# Nanobody design against a CaMKII association-domain protein

A histidine on one of the target's helices sits in the middle of this site, with nonpolar side chains nearby and a charged stretch of strand and loop beyond them. The target is a calcium/calmodulin-dependent protein kinase II association-domain-containing protein from Zetaproteobacteria, possibly just one domain of it. All structures and binding changes here were computed, and none was measured.

Target sequence: MRYILLLVALFFSACTDLDKSQIDELLDQRNASISQKNIETYTDLLSQSYLDNAGHEAIKSMQHIFATFEKIEMVSRDRRIQINGKNHAICEQTYVLKVFSDNEWRKMVKREQLKFERENGHWKISSGL

Starting nanobody: QVQLQESGGGLVQPGGSLRLSCAASGSTLSDYDMGWYRQAPGKQRELVAAITIRGSANYADSVKGRFTISRDNAKNTVYLQMNSLKPEDTAVYYCTAFSLLEGKLYWGQGTQVTVSS

Co-folded model of the target and the binder:
């Protein structure tokens, strides 16, 4: 009994840590896709349900940014990830977008909240873009 | 909150010219990176041209050399000069304003351009 409860607690903690690590990696891929102007990779990070609704506009905004600016650097910091059961999560983080044009850098910094859902076994962004 | 109103669309023969205007209200355009998109029937919207707050312009390959985007911040207006028009240019044209500080793209309601003999 005691070993079963301990094993269940260790297993539950390991699943939550894996989920947080996967969402961390997803958000690092988002940053890289923006910095590299890779719209295909950026789009693949969004859930299909999101793309069928408000997420389509996020894609258009990102395409506009890619077309407008010569260079882009995207980073984030102070990331706080909360797993809400096995299929939902929330991240709050500081979003730092730097764009280069006209021989100058311009910067935007904001605190964002993103929501995630598991789609076909993979974490995807489901709102907040 | 910026609001955008396009004008200058219409019917034109192939090889003809049109100039689209996009008047902004509710904010000054000097703070926005601007653009023009178009959407042909049954197709997704595509970027045609973009112009930074400093006036640097970029174009889709399909319109390079034929279209020119420009801005007149004193008139709070952005233009798209369209020359050597082709039937493939037939679409609804939308003006956009991008606020870097908000991270938001604003859209006008669109103006129809039809290139037909």
């Amino acid at each position: 009994m005691r070993y079963i409860l301990l094993l269940v607690a260790l297993f539950f903690s390991a699943c939550t840590d894996l989920d947080k690590s996967q969402i961390d990696e997803l958000l690092d891929q988002r940053n890289a896709s923006i910095s590299q102007k890779n719209i295909e990779t950026y789009t693949d990070l969004l859930s299909q349900s999101y793309l069928d609704n408000a997420g389509h506009e996020a894609i258009k905004s990102m395409q506009h940014i890619f077309a407008t600016f010569e260079k882009i650097e995207m980073v984030s910091r102070d990331r706080r990830i909360q797993i809400n059961g096995k299929n939902h999560a929330i991240c709050e983080q500081t979003y730092v977008l730097k764009v280069f044009s006209d021989n100058e850098w311009r910067k935007m910094v904001k605190r964002e909240q993103l929501k995630f859902e598991r789609e076909n076994g993979h974490w995807k962004i489901s709102s907040g873009l | 909150q910026v609001q955008l109103q396009e004008s200058g669309g219409g019917l034109v023969q192939p090889g003809g010219s049109l100039r689209l205007s996009c008047a902004a209200s509710g904010s000054t355009l000097s703070d926005y990176d601007m653009g023009w998109y178009r959407q042909a029937p049954g197709k997704q919207r595509e970027l045609v041209a973009a112009i930074t707050i400093r006036g640097s312009a970029n174009y889709a390959d399909s319109v390079k050399g034929r279209f020119t985007i420009s801005r007149d911040n004193a008139k709070n207006t952005v233009y798209l000069q369209m020359n050597s028009l082709k039937p493939e240019d037939t679409a609804v044209y939308y003006c956009t304003a991008f606020s870097l500080l908000e991270g938001k793209l604003y859209w006008g309601q669109g103006t129809q351009v039809t290139v037909s003999s």

Numbering is sequential along each chain, without an antibody scheme. Each trial was compared with the parent sequence, the best design up to that point.

## 1. Phe98→Gln and Leu105→Glu

In the binder's CDR3, Phe98 lay against target His64 (the central histidine), Ile65 and Phe69, while Leu105 touched Ser61 and His64. Introducing both changes lowered the predicted affinity.

Glu105 hydrogen-bonded to His64, but Gln98 touched only Ile65, and binder Tyr37 lost its own bond to His64. Reduced nonpolar cover probably contributed, though neither change was tested alone.

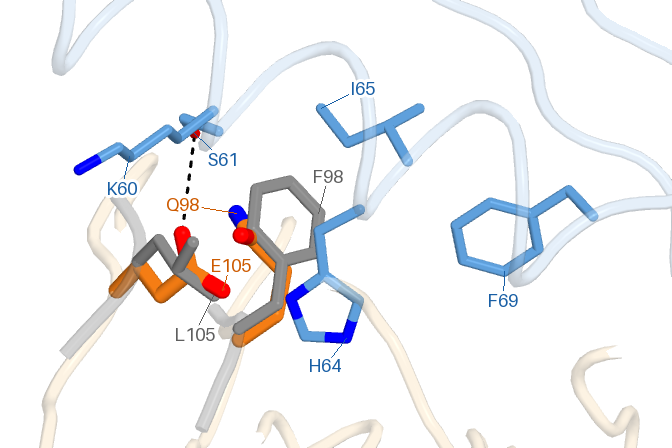
Leu105→Glu and Phe98→Gln beside target His64, Ile65 and Phe69, with old side chains gray, new ones orange and target residues blue. The close-ups each come from a single predicted structure, whose polar contacts are dashed; a bond that most other predictions lack is treated as absent in the text.

## 2. Gly35→His and Ser56→Asn

Gly35 in CDR1 only grazed target His64, and Ser56 in CDR2 hydrogen-bonded to target Asp102. For this variant, the modelled interface bound far worse.

His35 pressed against His64 and bonded to Thr68, while Asn56 touched Asp102 without a hydrogen bond. Binder Leu105 and Trp107 lost contact with target Ser61 and Lys60, respectively, suggesting that the bulky ring pushed the helix away.

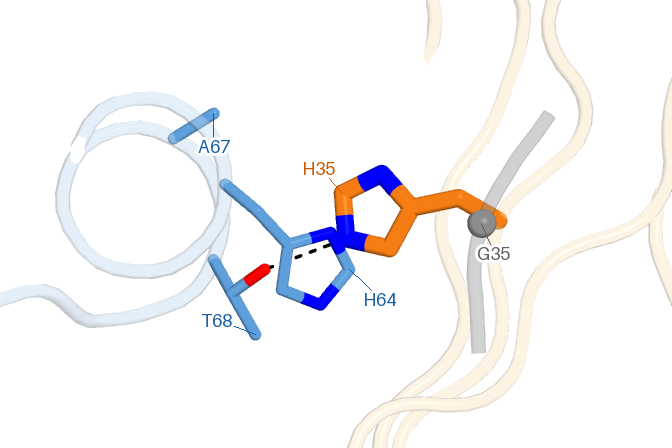
Gly35→His with target His64, Ala67 and Thr68.

## 3. Thr52→Arg, Ile53→Asn and Phe98→Arg

In CDR2, Thr52 hydrogen-bonded to target Asp102 and Ile53 leaned on Arg106, while Phe98 covered the helix. Under these changes, predicted binding was far worse.

The complex could not be modelled reliably, leaving no new contacts to interpret. A charge beside target Ile65 and Phe69 could be costly, but any of the changes might have been responsible.

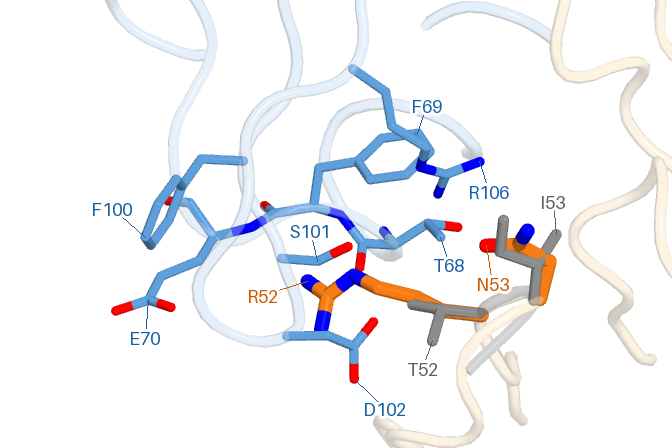
Thr52→Arg and Ile53→Asn, laid onto the parent's pose, near target Asp102 and Arg106.

## 4. Gly103→Asn

Gly103 in CDR3 made only glancing contact with target Met108. Introducing asparagine raised the predicted affinity, and this variant became the parent sequence.

Asn103 hydrogen-bonded to target Tyr95 and rested on Met108, while binder Leu100 additionally reached Lys107. The small amide apparently filled unused space and found a polar partner without sacrificing an existing side chain.

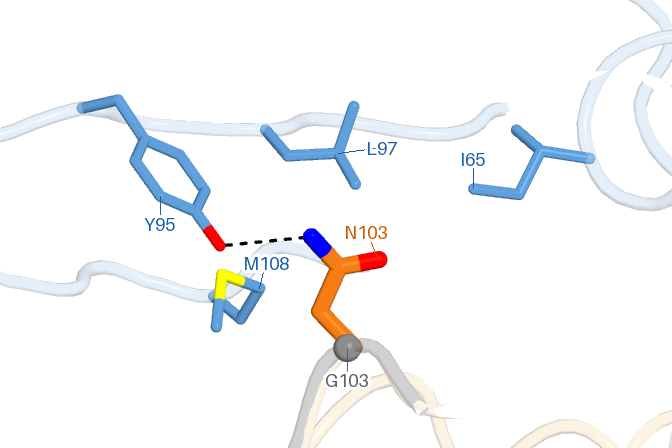
Gly103→Asn with target Tyr95, Leu97 and Met108.

## 5. Ile53→Pro

Binder Ile53 lay along target Arg106. For the proline variant, the computed interface bound far worse.

Pro53 still touched Arg106, but binder Leu100 lost target Lys107 and Trp107 lost Lys60. Proline restricts the backbone and removes its NH, so it may have distorted CDR2. The contacts alone did not account for so large a drop.

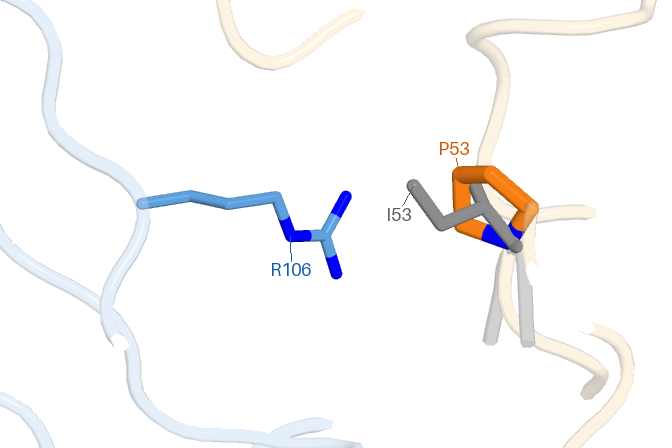
Ile53→Pro with target Arg106.

## 6. Gly35→Thr, Thr96→Ala and Leu105→Thr

Binder Gly35 and Thr96 both skimmed target His64, and Leu105 touched Ser61 and His64. Under these changes, predicted binding was essentially unaffected, so the parent was kept.

Thr35 settled against His64, Ala96 remained marginal, and Thr105 kept the leucine's partners. Binder Asn103 also reached target Leu97. Position 35 seemed to have room for a small side chain, and 105 seemed not to require leucine.

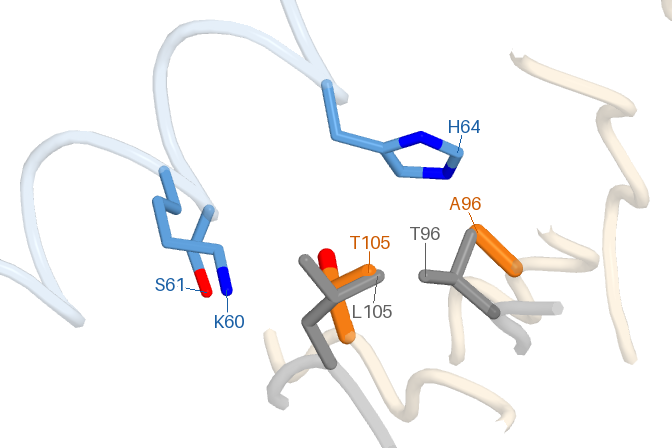
Leu105→Thr and Thr96→Ala with target Lys60, Ser61 and His64.

## 7. Ile53→Gln and Phe98→Thr

Binder Ile53 rested on target Arg106, and Phe98 spanned His64, Ile65 and Phe69. Introducing this pair sharply lowered the predicted affinity.

Gln53 hydrogen-bonded to Arg106 and Thr98 to His64, but the threonine reached neither Ile65 nor Phe69. Binder Leu100 took up those two, leaving target Val99, Arg106 and Lys107. Filling the gap left by the ring may have cost CDR3 its hold on the strands.

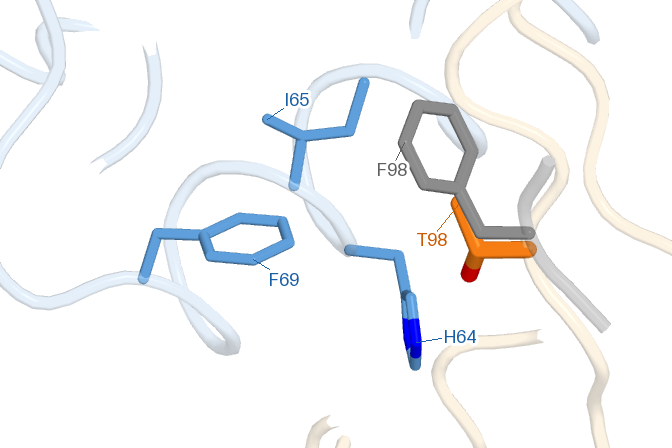
Phe98→Thr with target His64, Ile65 and Phe69.

## 8. Leu105→His

Binder Leu105 sat against target Ser61 and His64. For the histidine variant, the modelled interface bound about the same, and the change was not kept.

His105 hydrogen-bonded to both residues and also touched Ile65. However, binder Tyr37 lost its bond to His64, Phe98 lost contact with it, and Trp107 left Lys60. The gains and losses appeared to cancel.

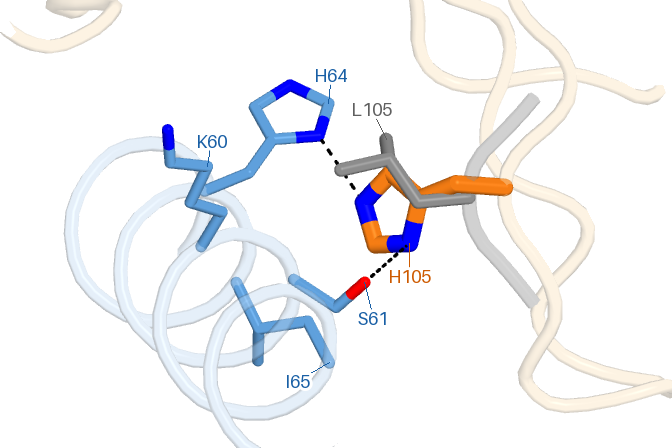
Leu105→His with target Ser61, His64 and Ile65.

## 9. Ile53→Arg and Phe98→Tyr

In the parent, Ile53 still touched target Arg106, and Phe98 still covered His64, Ile65 and Phe69. Under these changes, predicted binding was better, and both were carried forward.

Tyr98 preserved the ring's contacts, and binder Tyr37 gained a hydrogen bond to the backbone of target Lys60. Arg53 stayed against Arg106 despite their like charges and formed a salt bridge with target Glu104, which plausibly offset the repulsion. The changes' separate contributions were unknown.

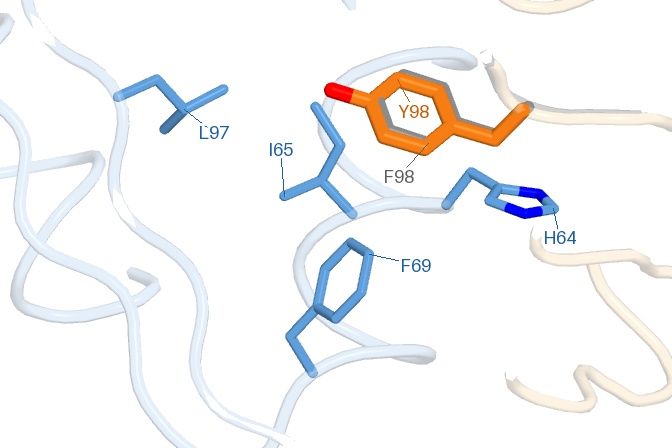
Phe98→Tyr with target His64, Ile65, Phe69 and Leu97.

## 10. Asp33→Glu

Asp33 in CDR1 touched target Thr68 and Phe69 and formed a salt bridge with Arg106. Introducing glutamate lowered the predicted affinity.

Glu33 kept those interactions, but the neighbours shifted. Binder Tyr37 lost its bond to Lys60, Ala50 left Thr68, and Arg54 no longer lay against Glu104. In this background, the extra methylene seemed hard to accommodate.

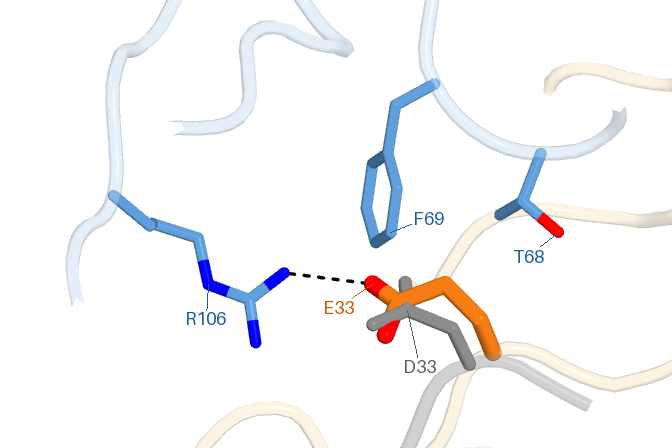
Asp33→Glu with target Thr68, Phe69 and Arg106.

## 11. Arg54→Thr, Thr96→Gln and Leu100→Tyr

Binder Arg54 touched target Asp102 and formed a salt bridge with Glu104, and Thr96 grazed His64. Leu100 nestled among target Leu97, Val99, Arg106, Lys107 and Met108. For this variant, the computed interface bound far worse.

No dependable pose emerged. Tyrosine may have been too large for the leucine's niche, and threonine could not replace the arginine's charge, but neither explanation was tested separately.

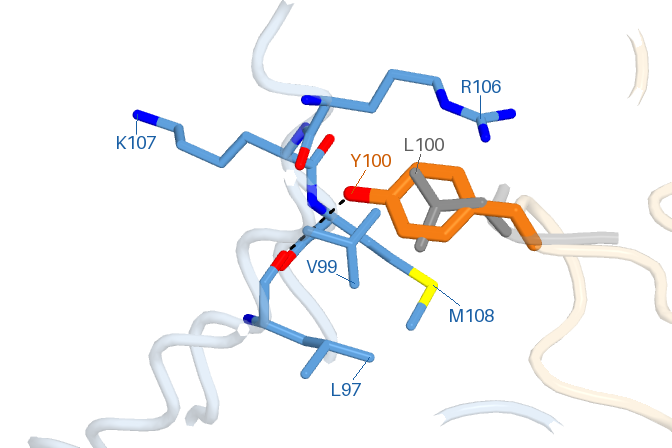
Leu100→Tyr with target Leu97, Val99, Arg106, Lys107 and Met108.

## 12. Asp33→Glu and Arg54→Lys

Binder Asp33 paired with target Arg106 beside Thr68 and Phe69, while Arg54 lay against Asp102 and paired with Glu104. Under these changes, predicted binding was worse.

Both salt bridges survived, and Lys54 added a backbone hydrogen bond to Asp102, but binder Leu100 lost target Lys107. Since Asp33→Glu alone had also fared worse, the lysine was not necessarily at fault.

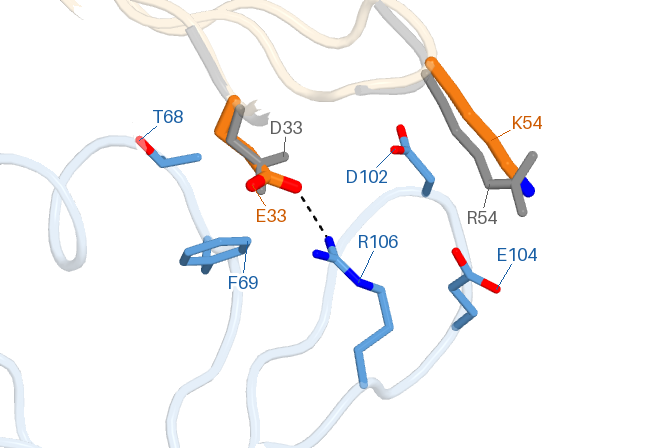
Asp33→Glu and Arg54→Lys with target Asp102, Glu104 and Arg106.

## 13. Ser56→Lys

Binder Ser56 hydrogen-bonded to target Asp102. Introducing lysine left the predicted affinity about level, and the parent stayed in place.

Lys56 traded that bond for a salt bridge with target Glu70, while binder Thr96 and the Asp33 backbone gained bonds to His64. Exposed salt bridges often add little. The serine's bond appeared replaceable, which pointed toward His35 as the likelier problem in trial 2.

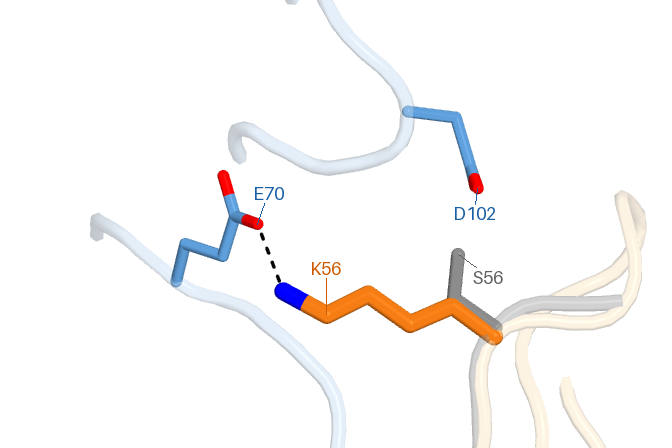
Ser56→Lys with target Glu70 and Asp102.

## 14. Asp31→Glu, Thr96→Ile and Tyr98→Asn

Asp31 in CDR1 brushed target Arg106, Thr96 skimmed His64, and Tyr98 covered His64, Ile65 and Phe69. For this variant, the modelled interface bound much as before, and it was not adopted.

Glu31 made no lasting contact. Asn98 gave up Ile65 and Phe69 but hydrogen-bonded to His64 and the Ser61 backbone, while Ile96 settled on His64. A ring at 98 was therefore not indispensable, perhaps because these new interactions together compensated.

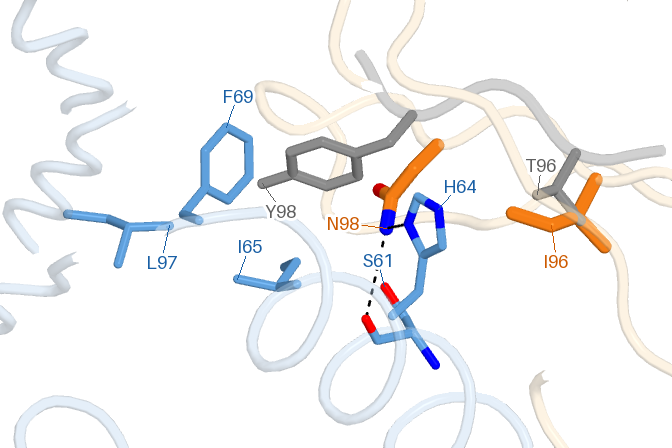
Tyr98→Asn and Thr96→Ile with target Ser61, His64, Ile65 and Phe69.

## 15. Asp33→Glu, Met34→Pro and Ser56→Lys

Binder Asp33 contacted target Thr68, Phe69 and Arg106, neighbouring Met34 scarcely reached His64, and Ser56 bonded to Asp102. Under these changes, predicted binding was better, and all three were kept.

Glu33 retained the aspartate's interactions and added a backbone hydrogen bond to His64. Pro34 and Lys56 hardly touched the target. Binder Arg54 gained a backbone bond to Asp102, although Arg53 lost its salt bridge with Glu104. Glu33 alone had been unfavourable and Lys56 neutral, so proline may have reshaped CDR1 to suit the longer acid. Pro34 was never tested alone.

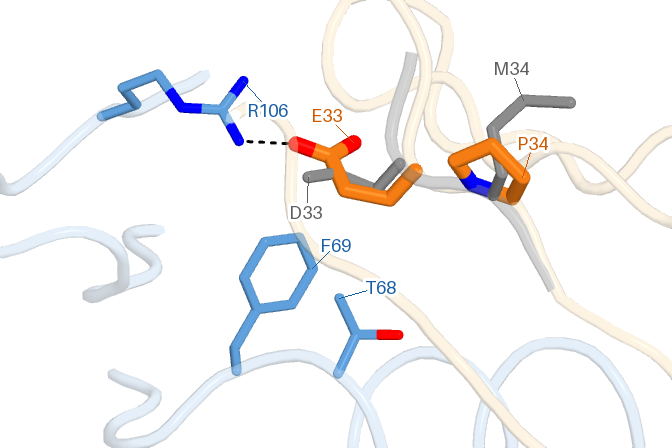
Asp33→Glu and Met34→Pro with target Thr68, Phe69 and Arg106.

## The best design

The trial 15 variant was the best overall, with a confidently modelled interface and predicted binding far better than the start. It carried Asp33→Glu, Met34→Pro, Ile53→Arg, Ser56→Lys, Phe98→Tyr and Gly103→Asn.

Final sequence: QVQLQESGGGLVQPGGSLRLSCAASGSTLSDYEPGWYRQAPGKQRELVAAITRRGKANYADSVKGRFTISRDNAKNTVYLQMNSLKPEDTAVYYCTAYSLLENKLYWGQGTQVTVSS

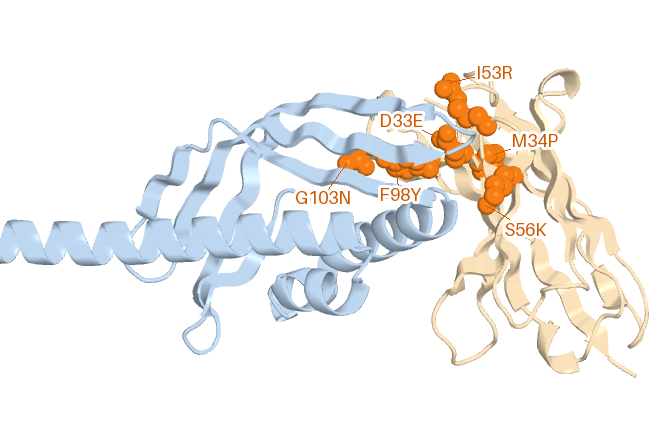
The final complex, with the target pale blue, the binder pale orange and side chains that differ from the start as orange spheres.

## What this target wants

The predictions favoured surrounding target His64 with both packing and hydrogen bonds, here from binder Tyr37, Thr96, Tyr98, Leu105 and the backbone at 33. An aromatic at 98, also covering Ile65 and Phe69, featured in every improved design, although asparagine was tolerated alongside Ile96. On the strands, the models favoured Leu100 among the nonpolar side chains and Asn103 bonding to target Tyr95, the only gain traced to a single change.

At the charged edge, the favoured designs had an acid at 33 facing target Arg106, with glutamate helping only alongside Pro34 and Lys56. They also kept Thr52 and Arg54 against target Asp102 and carried arginine at 53. Positions 56 and 105 were more permissive.

The predictions argued against proline at 53 and, less certainly because other changes accompanied them, against bulky residues at 35, 52 or 100 and glutamine, threonine or arginine at 98. New hydrogen bonds generally brought no predicted benefit when they displaced existing packing.